A binder at this site had to cover exposed leucines and threonines, mostly on beta strands, while accommodating the arginines and acidic side chains around them. The target was a KOW domain-containing protein from Streptomyces, possibly a single domain of it.

Target sequence: MVGLITAGAVDAHLPLLTRTIQQRHRQVREKDAQRAMAAVPLGARVRINRTAVPQYLRGTTGTVTGFTGRKVEILLDRSHGRCGSCLVRVGPLSVDVLDPG

Starting minibinder, 86 residues: MSKRSVKQMFKHVGIIMKRIKKQMKQFGPNYSNIIRVLRRLLRHEREFYKDLKKDKNSKPKDIKKAKKQIKEIRRLIKEAKRKRNN

Computed backbone of the complex, before any changes:
């Protein structure tokens, strides 16, 4: 493999190979997100997992109240006190379903 | 509760109620899922109302509004249960 990289001819094809691999990764991620969205019905009990961007949301539980764009809207339980933002939006891959219904 | 927190709580309840009312107008609503959302919203709003009543800085109009929202959520639950059984 390393010898092929130094051959010059491999250098000319590296951008195409990199783009193809990146496109496959995007396609897999999109399919996974579509599958995850379908598995999260309205009213489901969920836990926000470690992939959620706001770290303070990780581990919190709530109820699916709707969908907006490619995100799931969740009404958080009051276990976190009287927060001013109890309705949050997260990607479907960022929730684990506890009780689908 | 701060004024900003109260405003956001009313906003979030309003968003959910509007969305649920829209879902109930659709062809073939899943009333069981709608009822589950409304019950969690009712729990949330009852806790919010309780907190408003405990807070000496609460405005009477906010306490009244929260009480009105609780009544509306209960009405929607009764309506959804009736439609589920039909």
């Amino acid at each position: 493999m390393v010898g092929l990289i130094t051959a010059g001819a491999v250098d000319a094809h590296l951008p195409l190979l990199t783009r193809t691999i990146q496109q496959r990764h995007r396609q897999v991620r999109e399919k996974d997100a579509q599958r995850a969205m379908a598995a999260v019905p309205l009213g489901a009990r969920v836990r926000i997992n470690r992939t959620a961007v706001p770290q303070y949301l990780r581990g919190t539980t709530g109820t699916v109240t709707g969908f907006t764009g490619r995100k799931v809207e969740i009404l958080l339980d009051r276990s976190h006190g009287r927060c001013g933002s109890c309705l949050v939006r997260v990607g479907p891959l960022s929730v684990d379903v506890l009780d689908p219904g | 509760m701060s004024k900003r927190s109260v405003k956001q709580m009313f906003k979030h309840v309003g968003i959910i109620m509007k969305r649920i009312k829209k879902q109930m107008k659709q062809f073939g609503p899943n009333y069981s899922n709608i009822i589950r959302v409304l019950r969690r919203l009712l729990r949330h709003e009852r806790e919010f109302y309780k907190d408003l009543k405990k807070d000496k800085n609460s405005k009477p109009k906010d306490i009244k509004k929260a009480k009105k929202q609780i009544k509306e959520i209960r009405r929607l639950i009764k309506e959804a249960k009736r439609k589920r059984n039909n």

Two binder helices faced the site: helix 1 lay against target Glu73, Ser85 and Leu87, and helix 2 reached from target Leu42 to Arg78. Each design was made from the incumbent, the best design up to that point, and compared with it. All complexes were modeled and all binding outcomes predicted, with nothing measured.

R19I replaced a helix 1 arginine that formed a salt bridge with target Glu73 and lay near target Arg89. The prediction: a worse binder. No reliable pose emerged, but the ion pair probably mattered more than any repulsion from Arg89.

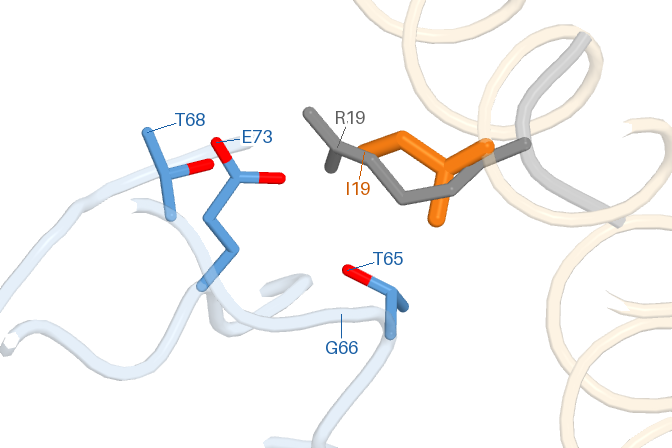
R19I beside target Thr65, Gly66 and Glu73, with the old side chain gray, the new one orange and target residues blue. Dashes in these pictures mark polar contacts in a single prediction; a bond that most other predictions lack is treated as absent in the text.

I16Q changed a helix 1 isoleucine that rested on target Thr65, Leu75 and Leu87. Predicted binding deteriorated sharply, and the binder could not be placed with confidence. An amide is costly to strip of water and presumably suited this largely nonpolar patch poorly.

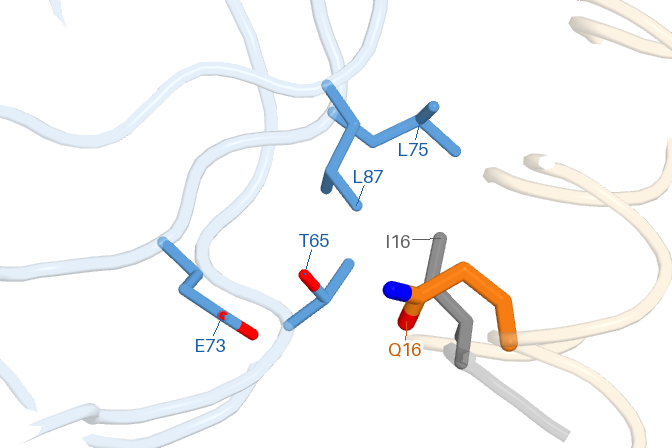
I16Q among target Thr65, Glu73, Leu75 and Leu87.

V37F enlarged a helix 2 valine that sat against target Leu42 and Thr65. With it, the binder was expected to grip far more loosely than the incumbent. Its pose was uncertain; the ring may have been too large for the space.

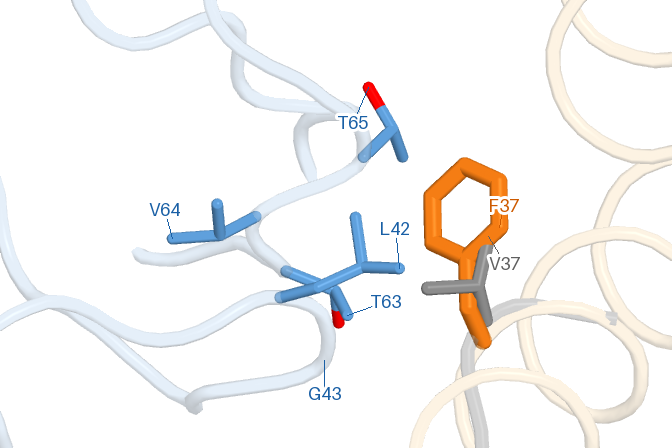
V37F laid onto the earlier pose, near target Leu42, Thr63 and Thr65.

V37N put an amide at that same position, while L41I altered a helix 2 leucine that grazed target Leu75. The modeled result: a much worse binder, with no dependable pose. Loss of the valine's nonpolar contact was a plausible cause, although neither substitution was tested alone.

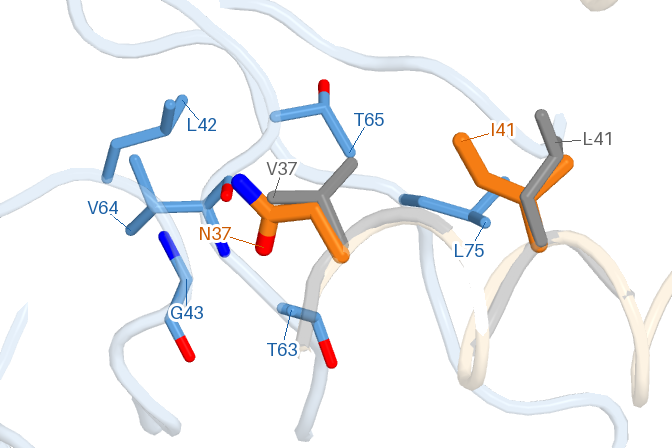
V37N and L41I laid onto the earlier pose, near target Leu42, Thr65 and Leu75.

S5R lengthened a helix 1 serine that only brushed target Gly84. Relative to the incumbent, computed binding deteriorated. The arginine made glancing contact with target Ser79 and Gly84, while binder Glu47 and Asp51 lost their hold on target Arg78, which may explain the cost.

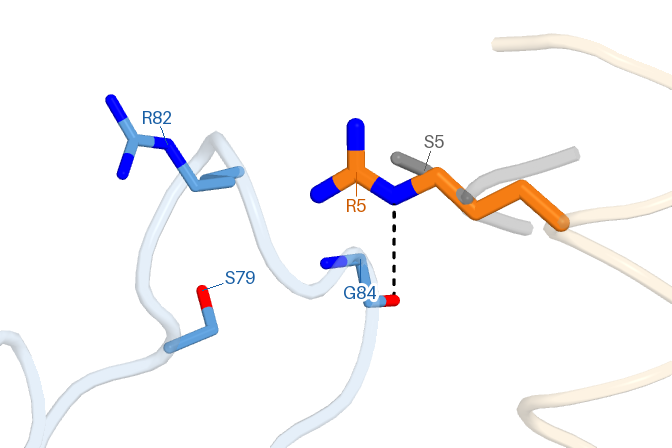
S5R near target Ser79, Arg82 and Gly84.

N33A trimmed a helix 2 asparagine lying against target Leu42. The binder was then predicted to grip more tightly, and this design became the incumbent. Alanine kept the contact, although binder Arg36 lost its hydrogen bond to the target Gly43 backbone and its salt bridge with target Asp99. A small, helix-favoring side chain probably fitted beside the leucine more easily than an amide.

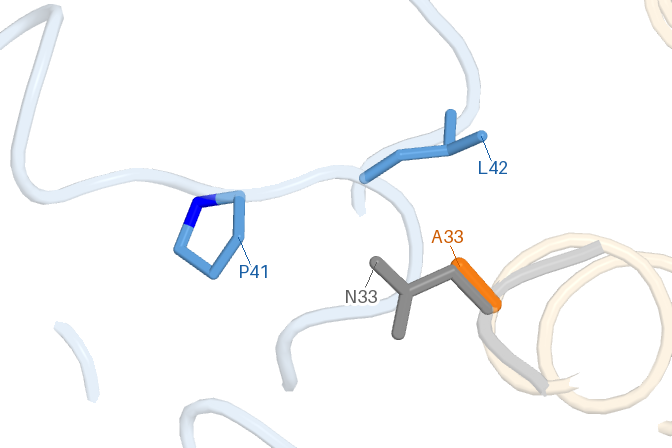
N33A beside target Pro41 and Leu42.

Q8M and R19I came together on helix 1, where the glutamine skimmed target Gly84 and Ser85 and the arginine paired with target Glu73. The prediction: a far worse binder, with no trustworthy placement. R19I had already been harmful alone, so the lost salt bridge was again suspect; the methionine's share was unknown.

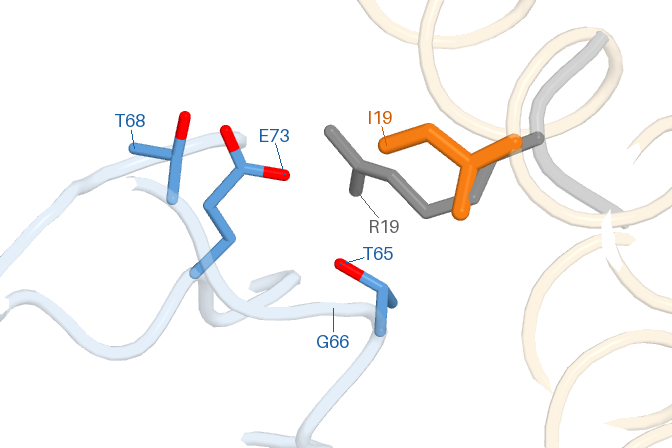
R19I near target Thr65, Thr68 and Glu73.

M9R replaced a helix 1 methionine touching target Cys86, and V37T added polarity where valine met target Leu42 and Thr65. Modeled binding deteriorated greatly, leaving the pose unresolved. Both substitutions put polar groups into packing contacts, and either could have been responsible.

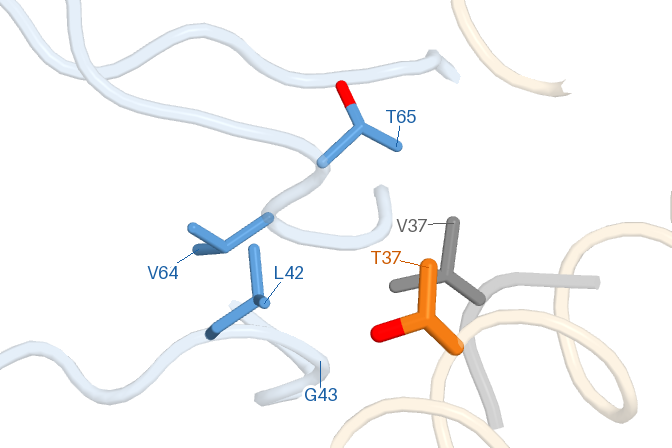
V37T near target Leu42, Gly43 and Thr65.

R36Y exchanged a helix 2 arginine that now hydrogen-bonded to the target Leu42 backbone and leaned on target Gly101. The expected grip was far looser, and no convincing pose was found. A rigid ring perhaps could not follow the flexible arginine's path to the backbone.

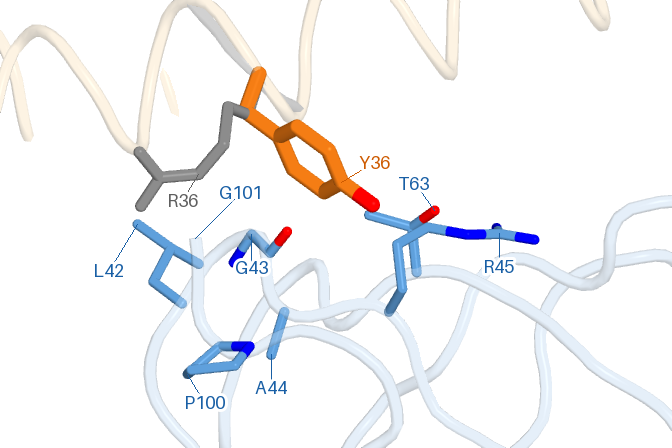
R36Y laid onto the earlier pose, near target Leu42, Gly43 and Gly101.

R36L removed the same arginine, and V37T again replaced the valine on target Leu42 and Thr65. The computed outcome: a worse binder. The new leucine touched target Gly43 and Gly101; the threonine kept Thr65 and hydrogen-bonded to the Gly43 backbone. Binder Arg40 also bonded to that backbone and left target Arg45 for a salt bridge with target Asp99. These polar gains apparently did not repay the loss of Leu42 contact at both substituted positions.

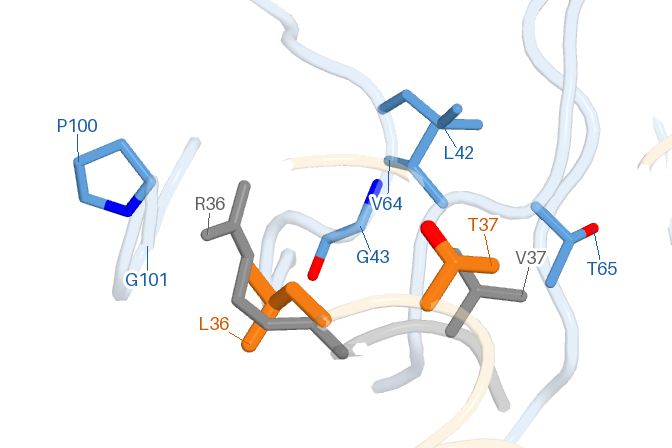
R36L and V37T near target Leu42, Gly43, Thr65 and Gly101.

H12N replaced a helix 1 histidine that hydrogen-bonded to target Ser85 and touched target Leu87, while I16Q revisited the isoleucine on target Thr65, Leu75 and Leu87. Predicted binding deteriorated. The asparagine kept only Leu87. The glutamine hydrogen-bonded to target Thr65 and Glu73 but lost Leu75, and binder Arg40 gained a salt bridge with target Asp77. New polar bonds again seemed a poor exchange for nonpolar packing, though the two substitutions' effects could not be separated.

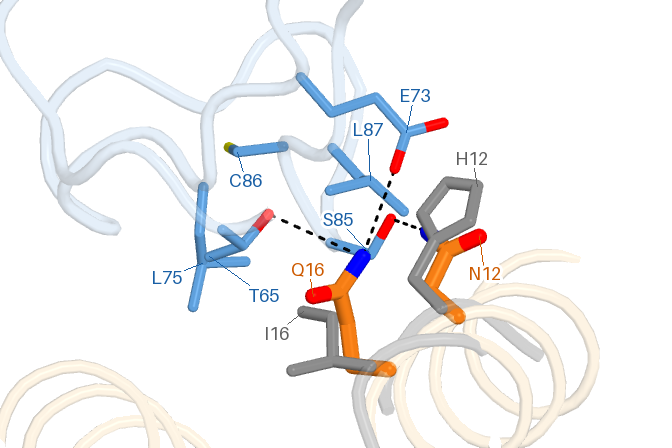
H12N and I16Q near target Thr65, Glu73, Ser85 and Leu87.

A33L enlarged the binder alanine beside target Leu42. Once it was made, the modeled grip was far looser and the pose unreliable. Since alanine had outperformed both asparagine and leucine, small size probably mattered more here than hydrophobicity.

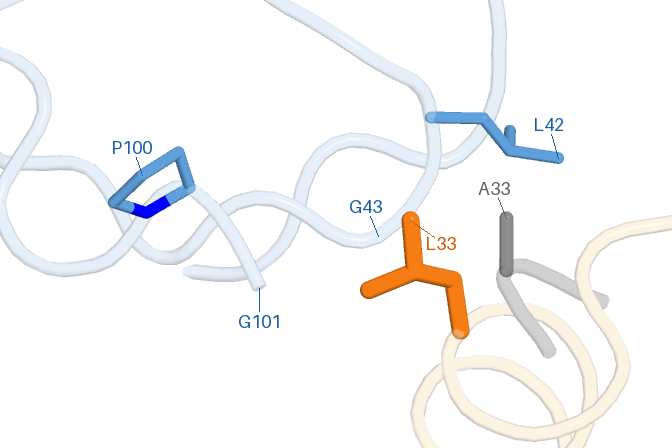
A33L near target Leu42, Gly43 and Pro100.

I15R put a charge in place of a helix 1 isoleucine resting on target Leu87. The prediction: a better binder, carried forward with N33A as the incumbent. The arginine kept the Leu87 contact and added a salt bridge with target Glu73. Its long hydrocarbon stem likely stood in for isoleucine, while the ion pair outweighed the nearness of target Arg89.

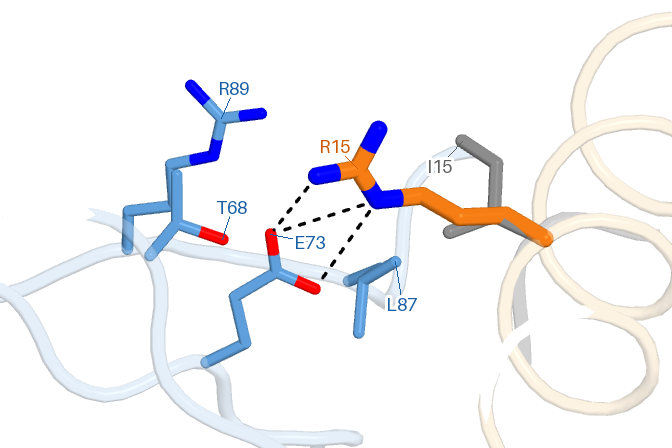
I15R among target Glu73, Leu87 and Arg89.

H44N shortened a helix 2 histidine set against target Leu75 and Arg78. Relative to the new incumbent, computed binding deteriorated steeply. Yet asparagine retained both contacts and hydrogen-bonded to the target Leu76 backbone, and binder Ser5 gained contact with target Cys83. The contacts did not explain the loss.

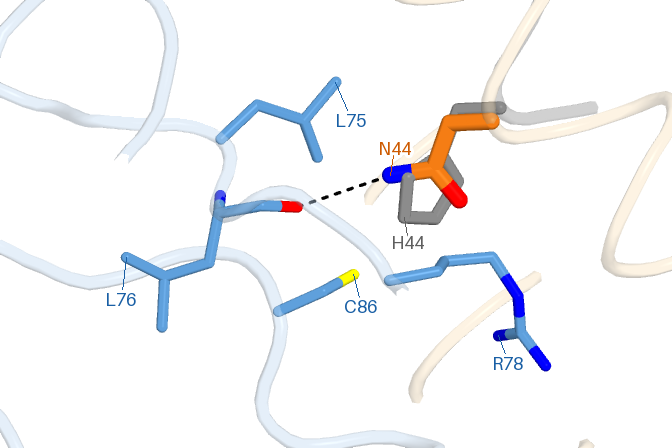
H44N beside target Leu75, Leu76 and Arg78.

H12D and Q23Y changed two helix 1 residues, a histidine that by now touched only target Leu87 and a glutamine that scarcely reached target Leu42. The binder was predicted to grip more tightly, and both substitutions joined the incumbent. Aspartate kept Leu87 and hydrogen-bonded to target Ser85 and the Cys86 backbone, while tyrosine settled against Leu42. Binder Gln8 gained contact with target Gly84, and binder Arg36 lost its backbone hydrogen bond. The benefit could have come from securing the loop, covering the leucine, or both.

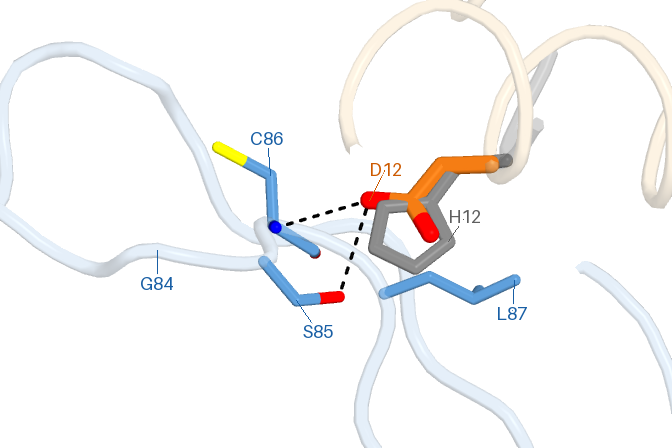
H12D beside target Gly84, Ser85, Cys86 and Leu87.

K64R replaced a helix 3 lysine that had no lasting contact with the target. The modeled result: essentially no change in binding. Arginine made no stable contact either, as seemed reasonable for a charge-preserving swap away from the interface.

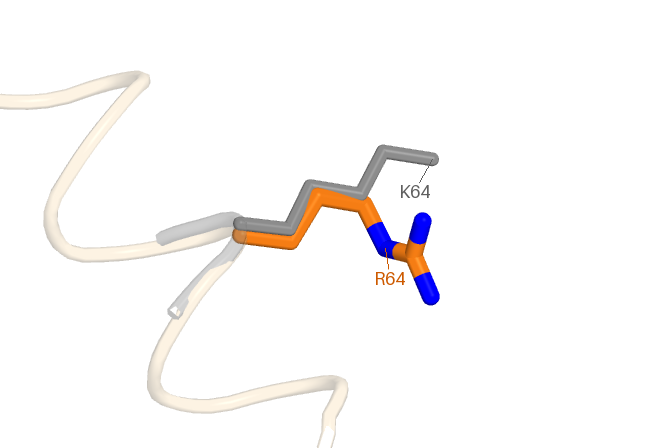
K64R, with no target residue close enough to draw.

R40A removed a helix 2 arginine lying against target Thr63 and the like-charged Arg45, while H44N again replaced the histidine on target Leu75 and Arg78. Predicted binding persisted about unchanged, and the incumbent stayed. Alanine kept Thr63, asparagine kept both partners, and binder Leu41 reached Leu75, while binder Gln8, Asp12 and Arg15 lost some contact. Relief of repulsion may have offset the asparagine's cost, but R40A was never tried alone and the background had changed since the earlier H44N.

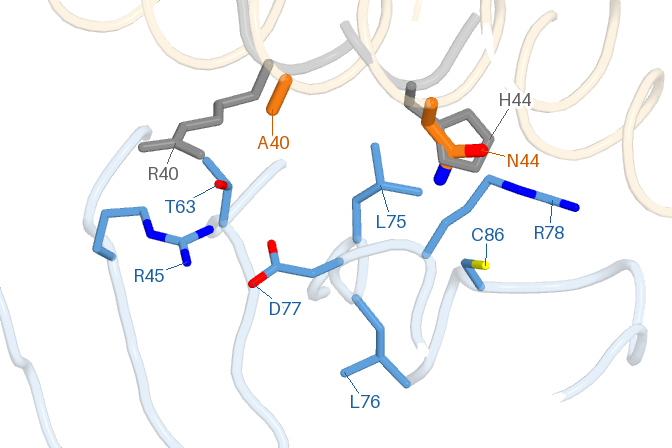
R40A and H44N near target Arg45, Thr63, Leu75 and Arg78.

R46Q neutralized a helix 2 arginine with no persistent target partner. The binder was expected to grip about as tightly as the incumbent, which was retained. Glutamine also found no partner, suggesting that this charge contributed little.

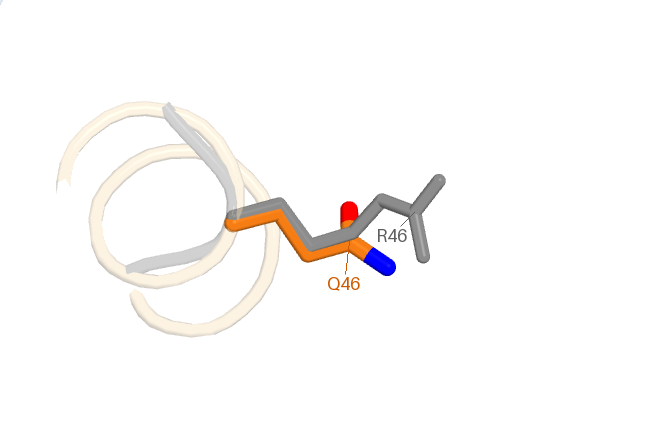
R46Q, with no target residue near enough to show.

S5A removed the hydroxyl from the binder serine that grazed target Gly84. The prediction: no appreciable change in binding, so it was not adopted. Alanine touched Gly84 just as lightly; this edge position apparently accepted a small replacement more readily than arginine.

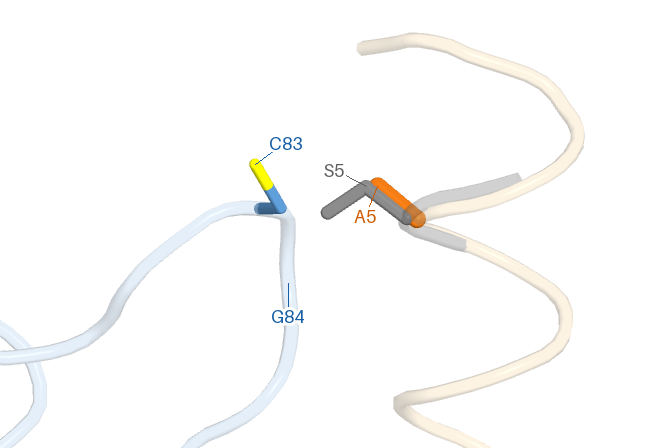
S5A near target Cys83 and Gly84.

The best design overall carried H12D, I15R, Q23Y and N33A. It was predicted to bind far better than the start, with a confidently modeled interface.

Final sequence: MSKRSVKQMFKDVGRIMKRIKKYMKQFGPNYSAIIRVLRRLLRHEREFYKDLKKDKNSKPKDIKKAKKQIKEIRRLIKEAKRKRNN

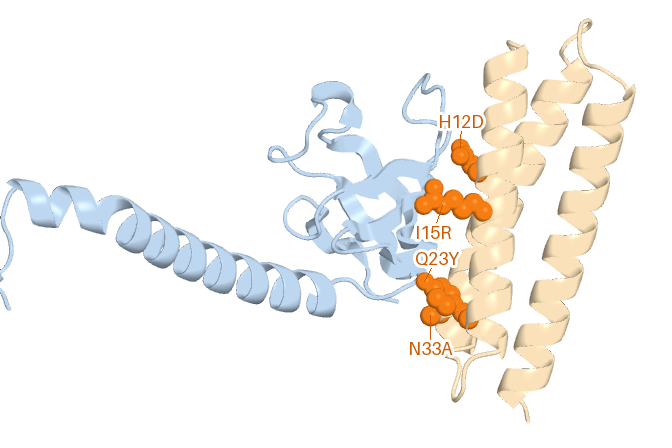
The final complex, with the target pale blue, the binder pale orange and side chains differing from the start as orange spheres.

The predictions favored a nonpolar center, with binder Ile16 on target Thr65, Leu75 and Leu87, and binder Val37 on target Leu42 and Thr65. Beside Leu42, they favored a small residue at binder position 33. Around that center, they favored long, positive side chains at binder positions 15 and 19, both paired with target Glu73. A hydrogen-bond acceptor at binder position 12, facing target Ser85 and Cys86, and an aromatic ring at position 23, on target Leu42, were supported only as a pair. The best design also kept binder Met9 on target Cys86, binder Arg36 on target Gly101, and binder His44, Glu47 and Asp51 around target Arg78, although those two acids were never varied.

The predictions argued against polar side chains at binder positions 16 and 37, even when they added hydrogen bonds, and against extra bulk at 33 or 37. They also disfavored isoleucine at 19, tyrosine at 36, arginine at 5, and asparagine introduced on its own at 44.